# Designing a minibinder for a DinB-like protein

The target, a DinB-like domain-containing protein from Paenibacillus: MSNSFIFTWTARNRQNIQKYFENLPEEHRTTVPQGFNNNLHWQIGHIVTVTDGIVYGFAGKEPKLPKAYSEFFGPGTKPAEWNGEPPAWDEIIKVLNEQPEQLREVFADQLDTPVGKADNFAGAKVINDLLELNLSHESSHSGMINAMSRLLKQG

The starting design, a 93-residue minibinder: HREEKRRRRREKILEFGKIAQEIQEKYDKLFRLMWKMFKKDDDDDDDDDDDDDDDDDDKDSEFSREARRLLLRIQELHEKLYEIRFEVFLEDD

Computed backbone of the complex, before any changes:
Amino acid sequence: MSNSFIFTWTARNRQNIQKYFENLPEEHRTTVPQGFNNNLHWQIGHIVTVTDGIVYGFAGKEPKLPKAYSEFFGPGTKPAEWNGEPPAWDEIIKVLNEQPEQLREVFADQLDTPVGKADNFAGAKVINDLLELNLSHESSHSGMINAMSRLLKQG
Amino acid sequence: HREEKRRRRREKILEFGKIAQEIQEKYDKLFRLMWKMFKKDDDDDDDDDDDDDDDDDDKDSEFSREARRLLLRIQELHEKLYEIRFEVFLEDD
Repeated sequence: MSNSFIFTWTARNRQNIQKYFENLPEEHRTTVPQGFNNNLHWQIGHIVTVTDGIVYGFAGKEPKLPKAYSEFFGPGTKPAEWNGEPPAWDEIIKVLNEQPEQLREVFADQLDTPVGKADNFAGAKVINDLLELNLSHESSHSGMINAMSRLLKQG
Repeated sequence: HREEKRRRRREKILEFGKIAQEIQEKYDKLFRLMWKMFKKDDDDDDDDDDDDDDDDDDKDSEFSREARRLLLRIQELHEKLYEIRFEVFLEDD
């Protein structure tokens, strides 16, 4: 029975996110809107980076993304503290689009695999729970990106 | 009145963004805590106490309670966003 819905919904969320900023000029990718401490470039990098860490990392697999992703986009980072050039926007967009099917290829047959000390995590006991937690996290960023994009477009 | 409508829309978007940013900060802390718990393994807490007692389970319980508190706070903040999202995103033109 397919747990493929979680992968399909993740892919749909990634498409919806991109619609929020698809018509914004490129200069807005790095603009920090009032009220925020990050920009759209960071947001899309953060989404793919956290997905990589939550799902692959807690499944005991090697991270798929280069180390620069966690350095520039991991939890607790922000553009004001960047040192050097982050992974490029177009690279991140490619990851954003490809990651949901990559997750399906790796995890569709492992959804019931336990995640270590599940009782001590955020209630995530098996891989499927990590995928749901990840989708919840990136959906909150989807709302943030929507709000940021509206601020960057004048009303 | 068109200018006032734009101002109100911008103010509502900023309110949404403030709450969303707090959610982001709580998620960031949660993920760092989960990573620390995942690398657990005795984590450095010296393991040489032979006497059982009081200190064994408290470390893991404390981390679990903190993670739970963060999740509850995230849920509370999401409920607040839900209450205002229609005002922010269904604002008519």

The site combines target helices, bearing nonpolar residues such as Ile54, Phe58, Leu133, Met144 and Leu151, with loops around Phe36, Pro75 and Phe121. The binder's first helix makes most of the contacts and holds every mutated position unless noted.

All structures and binding outcomes here come from prediction, and none from measurement. Each step is compared with the working design, the best so far.

## F16R and M34K

What do F16R and M34K do to the starting design? Predicted binding is sharply reduced.

Binder Phe16 lies against target Gly143 and Ala147, and binder Met34 against target Phe58, Phe121 and Leu133. The mutant cannot be placed reliably, so its contacts are unknown. Charges probably suit these nonpolar surfaces poorly, though either mutation could be responsible.

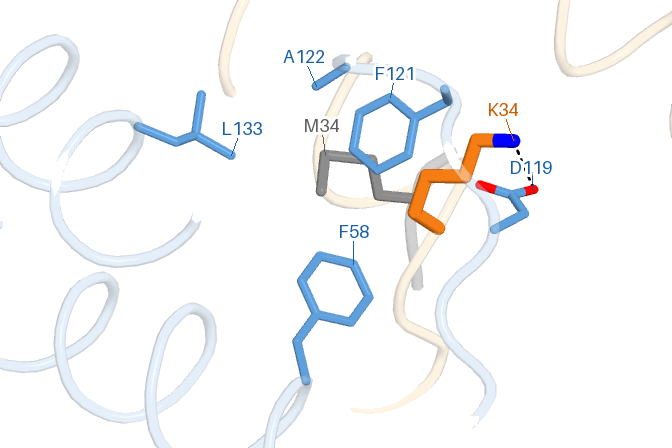
M34K near target Phe58, Phe121 and Leu133, with the old side chain gray, the new one orange and target residues blue. The close-ups each come from a single predicted structure, whose polar contacts are dashed; a bond that most other predictions lack is treated as absent in the text.

## F31A and F38Y

How do F31A and F38Y fare? Predicted affinity is much lower.

Binder Phe31 spans target Val50, Ile54, Pro75, Leu133 and His137, whereas alanine reaches only Pro75. Binder Tyr38 keeps target Phe58 but loses Phe121. Emptying the space that Phe31 fills is the likelier cause.

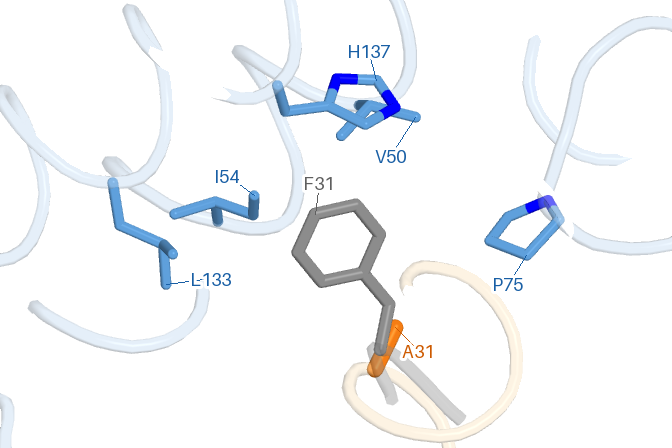
F31A with target Val50, Ile54, Pro75, Leu133 and His137.

## R10G and F31Y

What follows from R10G with F31Y? The pair is predicted to be very damaging.

Glycine gives up binder Arg10's contact with target Leu151 and may loosen the helix. Binder Tyr31 gains target Gly53 but leaves Leu133 and His137, perhaps because its hydroxyl fits badly in a largely nonpolar pocket.

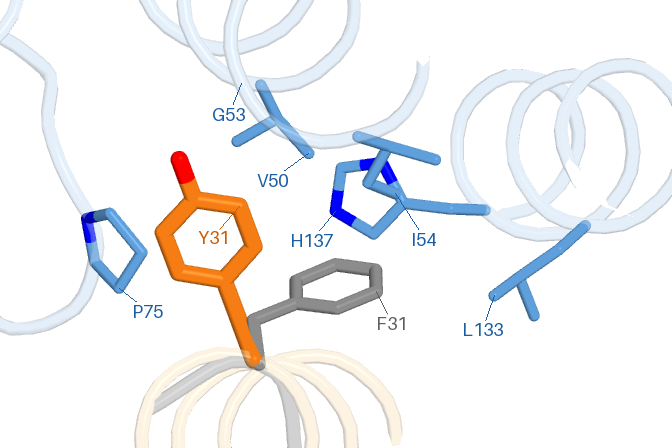
F31Y with target Val50, Gly53, Ile54, Leu133 and His137.

## I13S and Q21N

What happens with I13S and Q21N? Predicted binding is greatly reduced.

Binder Ile13 covers target Ala147, Arg150 and Leu151. The small, polar serine only grazes Leu151, and binder Arg10 and Leu14 lose that residue too. Binder Asn21 keeps glutamine's hydrogen bond to the target Asn37 backbone and adds one to Gly35, so suspicion falls on the serine.

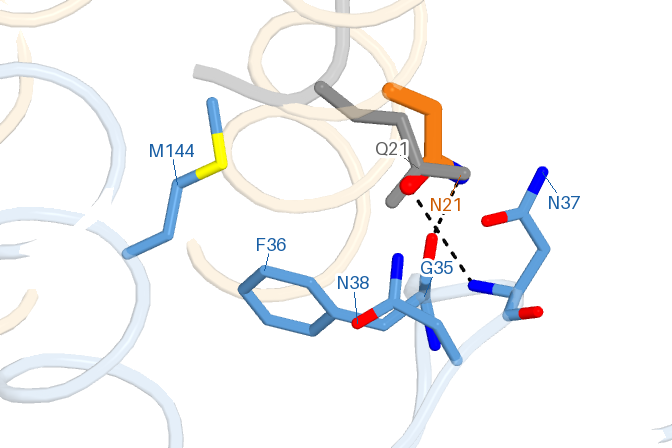
Q21N beside target Gly35, Phe36 and Asn37.

## Q21N, W35Y and F38K

How does Q21N fare alongside W35Y and F38K? Predicted binding is improved, and this becomes the working design.

Binder Asn21 hydrogen-bonds to the backbone of target Gly35 instead of Asn37. Binder Tyr35 keeps tryptophan's contact with target Phe58 and adds Gly53. Binder Lys38 trades target Phe121 for Gly57 while retaining Phe58, plausibly using its hydrocarbon stem with its charge left in water. No single mutation can take the credit, but asparagine is evidently acceptable at position 21.

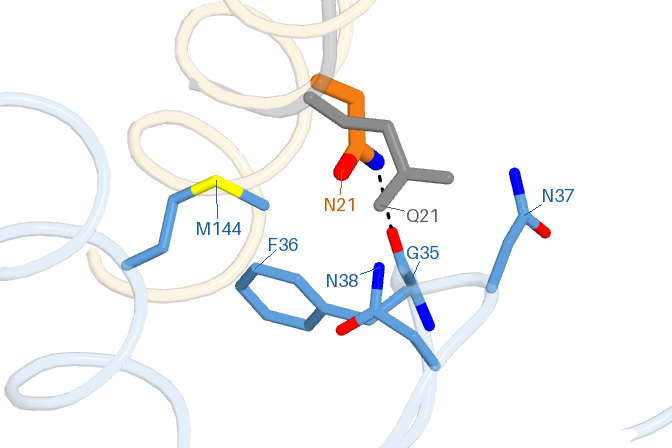
Q21N with the target loop from Gly35 to Asn38.

## F31Y, Y35L and K38R

What do F31Y, Y35L and K38R do to the new working design? Predicted affinity is far lower.

Binder Tyr31 again loses target Leu133 and His137, and now Val50, while gaining Phe58. Binder Leu35 loses target Gly53, and binder Arg38 exchanges Gly57 for a hydrogen bond to the Phe58 backbone. Two large drops involving Tyr31 count against it, although neither isolates it.

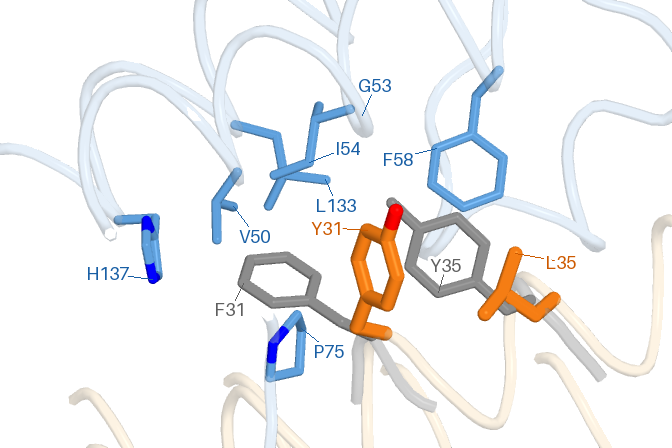
F31Y and Y35L with target Val50, Ile54, Phe58, Leu133 and His137.

## A20G, F31L and D41E

What is the effect of A20G, F31L and D41E? Predicted binding is essentially unchanged, so the working design stays.

Binder Leu31 holds target Val50, Ile54 and Pro75 but not Leu133 or His137. Losing those two therefore need not be costly, and a bulky, wholly nonpolar side chain may be what matters. Binder Gly20 retains little of alanine's contact with target Met144. Binder Glu41 may compensate, adding target Gly116, Phe121 and a hydrogen bond to the Lys117 backbone.

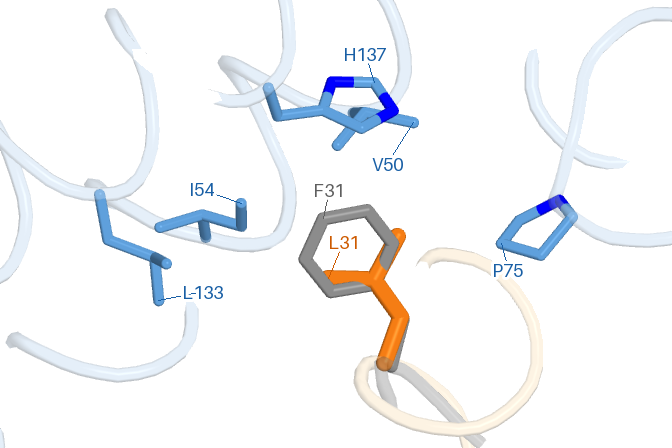
F31L with target Val50, Ile54, Pro75, Leu133 and His137.

## L14R, A20L and Y35H

How do L14R, A20L and Y35H turn out? Together they are predicted to be highly damaging.

Binder Arg14 keeps leucine's partners, target Gln34 and Leu151, and binder His35 loses target Gly53. Binder Leu20 reaches beyond target Met144 to Ser140 and Gly143, while binder Gln24 loses its hydrogen bond to target Asn38 and Phe31 leaves Pro75. Leucine may be wedging the helix away where alanine and glycine fit.

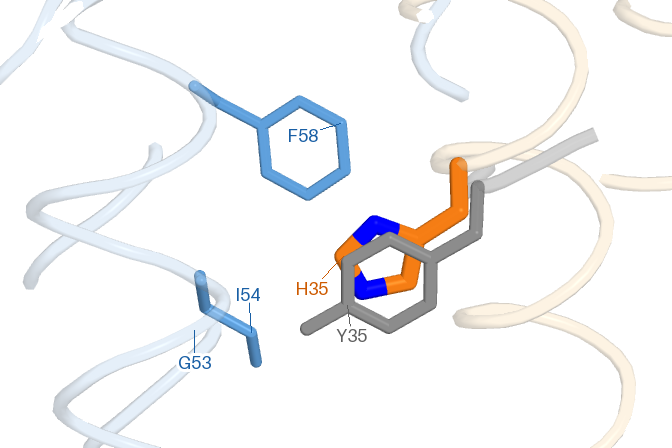
Y35H near target Gly53, Ile54 and Phe58.

## F16W, D28A and Y35K

What comes of F16W, D28A and Y35K? Predicted affinity drops steeply.

Binder Trp16 keeps target Ala147 but loses Gly143. Alanine cannot make binder Asp28's hydrogen bond to the target Gly76 backbone and only brushes Pro75. Binder Lys35 hardly reaches target Phe58, which the tyrosine covered. Any of these losses could contribute.

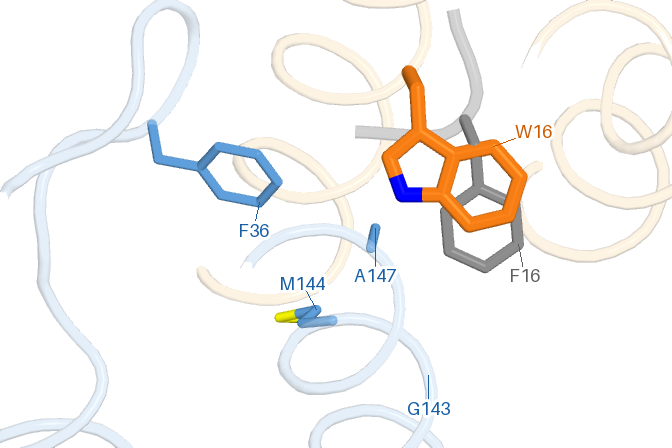
F16W with target Phe36, Gly143, Met144 and Ala147.

## Q24T and Y27W

What do Q24T and Y27W bring? Predicted affinity is higher, and both mutations join the working design.

Binder Thr24 keeps target Trp42 and His141 but gives up Met144 and glutamine's hydrogen bond to Asn38. Binder Tyr27 touched target His137 and hydrogen-bonded to Ser136. The broader tryptophan covers both, adds Leu133 and Ser140, and hydrogen-bonds to Ser140.

Elsewhere, binder Phe16, Ala20 and Asn21 settle against target Phe36. Binder Arg10 loses its contacts, while Arg9 no longer sits near the like-charged target Arg150. The larger ring and this resettling may both help.

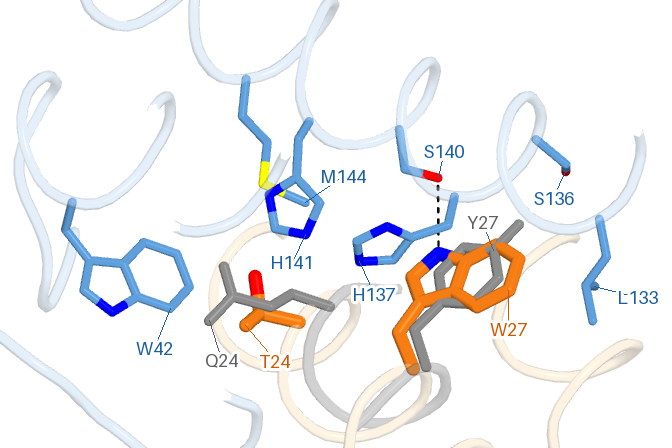
Y27W and Q24T with target Trp42, Leu133, Ser136, His137, Ser140 and His141.

## F16W and K18Q

Does F16W with K18Q make a difference? The pair is predicted to be tolerated, without a gain, and is not kept.

Binder Trp16 adds target Met144 to phenylalanine's Phe36 and Ala147. Binder residue 18 bonds to target Gly35 backbone to backbone, which glutamine does just as lysine did. The earlier drop involving Trp16 thus probably owed more to D28A or Y35K.

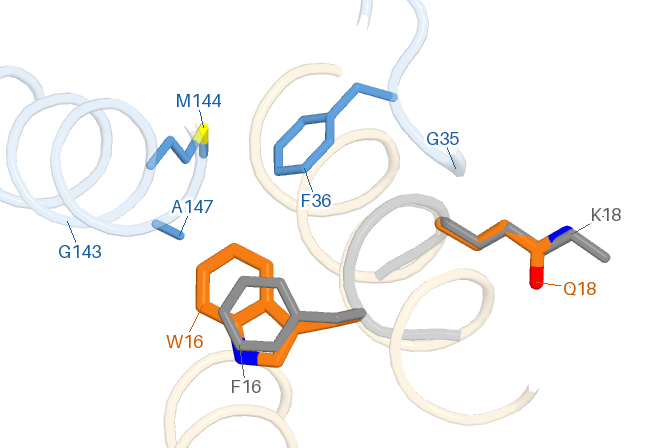
F16W and K18Q with target Gly35, Phe36, Met144 and Ala147.

## W27S and D28L

Where do W27S and D28L lead? Predicted binding is severely reduced.

No trustworthy arrangement of the complex emerges. Serine is too small to cover the target from Leu133 to Ser140 as binder Trp27 does, and leucine cannot form binder Asp28's hydrogen bond to target Gly76. Either loss might unseat the helix.

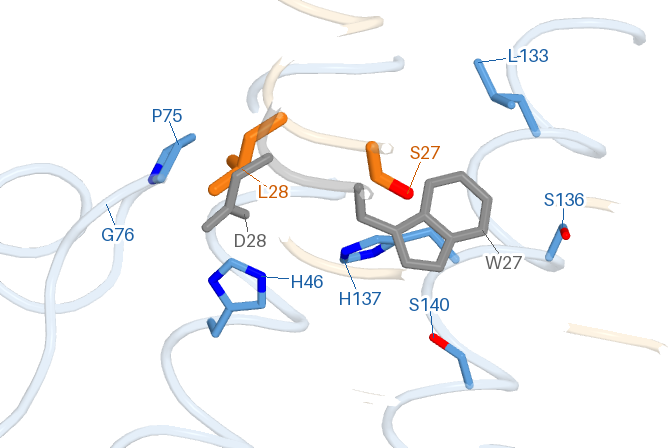
W27S and D28L with target Pro75, Gly76, Leu133, His137 and Ser140.

## F16W, E83A and R85F

What if F16W accompanies E83A and R85F, both in the second helix? Predicted affinity is lower.

Binder Trp16 makes the same contacts as when it was tolerated. Binder Glu83, Arg85 and the new Ala83 have no lasting target contact, whereas Phe85 gains target Ala147 and Arg150. The contacts do not explain the decline, although removing two charges might affect the binder's own structure.

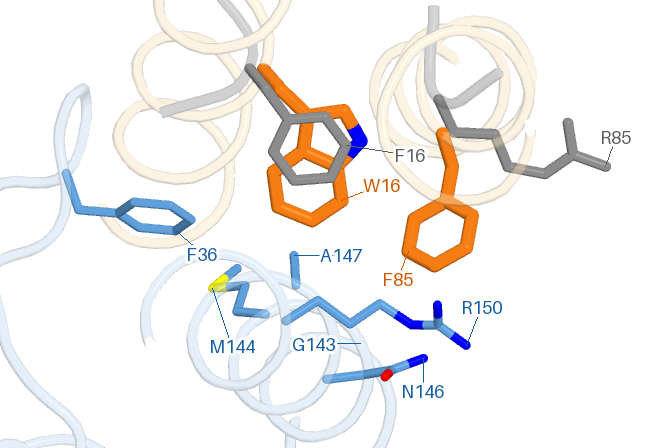
F16W and R85F with target Phe36, Met144, Ala147 and Arg150.

## L14I, F16W and L71F

How do L14I, F16W and the second-helix mutation L71F perform? Predicted binding is about the same, and the working design stands.

Binder Ile14 still meets target Gln34, and binder Trp16 still meets target Phe36 and Ala147. Binder Leu71 skims target Ala122, while phenylalanine rests against it and Leu133. These swaps preserve nonpolar character, and the added contact brings no evident benefit.

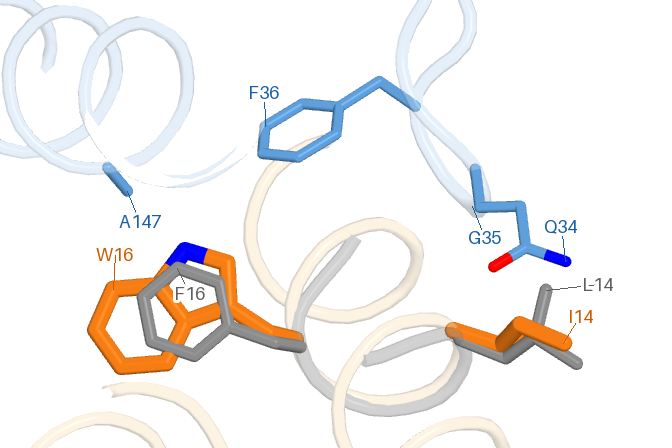
L14I and F16W with target Gln34, Phe36 and Ala147.

## M37N and K38M

What results from M37N and K38M? They are predicted to be tolerated, with no advantage, and are not carried forward.

Binder Asn37 swaps methionine's contact with target Phe121 for a hydrogen bond to Asn120. Binder Met38 keeps target Phe58, leaves Gly57 and takes over Phe121, so the two changes may offset each other.

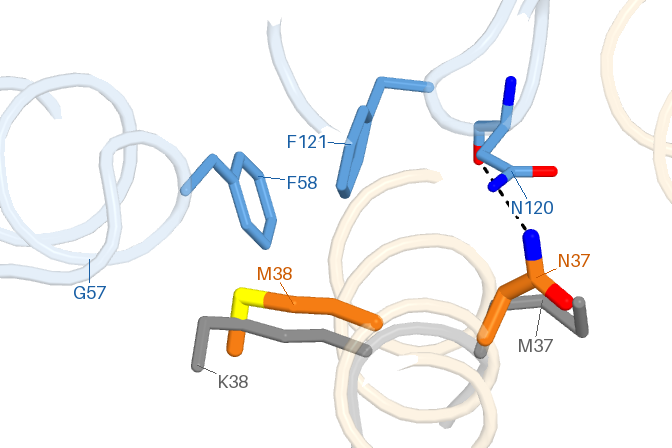
K38M and M37N with target Gly57, Phe58, Asn120 and Phe121.

## The resulting design

The best design carries Q21N, Q24T, Y27W, W35Y and F38K. Its interface is modelled with confidence, and its predicted binding is improved over the start.

Its sequence: HREEKRRRRREKILEFGKIANEITEKWDKLFRLMYKMKKKDDDDDDDDDDDDDDDDDDKDSEFSREARRLLLRIQELHEKLYEIRFEVFLEDD

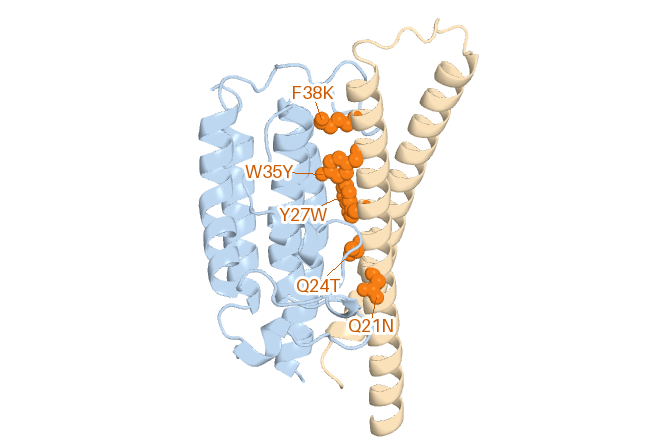
The final complex, with the target pale blue, the binder pale orange and side chains that differ from the start as orange spheres.

## What this target wants

The predictions favor one helix carrying most of the interface, though every lesson comes from combined mutations. At its center, they favor tryptophan at binder position 27 over target Leu133 to Ser140, paired with threonine at 24. Aspartate at 28 bonds to the target Gly76 backbone, and phenylalanine or leucine at 31 fills the space by target Val50 and Ile54.

Toward one end, they favor binder Met34, tyrosine at 35 and lysine or methionine at 38 around target Phe58. Toward the other, they favor binder Ile13 on target Leu151, an aromatic ring at 16, a small residue at 20, and Asn21 bonding to the target loop at Gly35.

The changes to avoid, judging by the large predicted losses they accompany, are serine at binder positions 13 or 27, positive charge at 16 or 34, leucine at 20, alanine or tyrosine at 31, removal of Asp28, and leucine, histidine or lysine at 35. Extra contacts alone do not guarantee higher predicted affinity.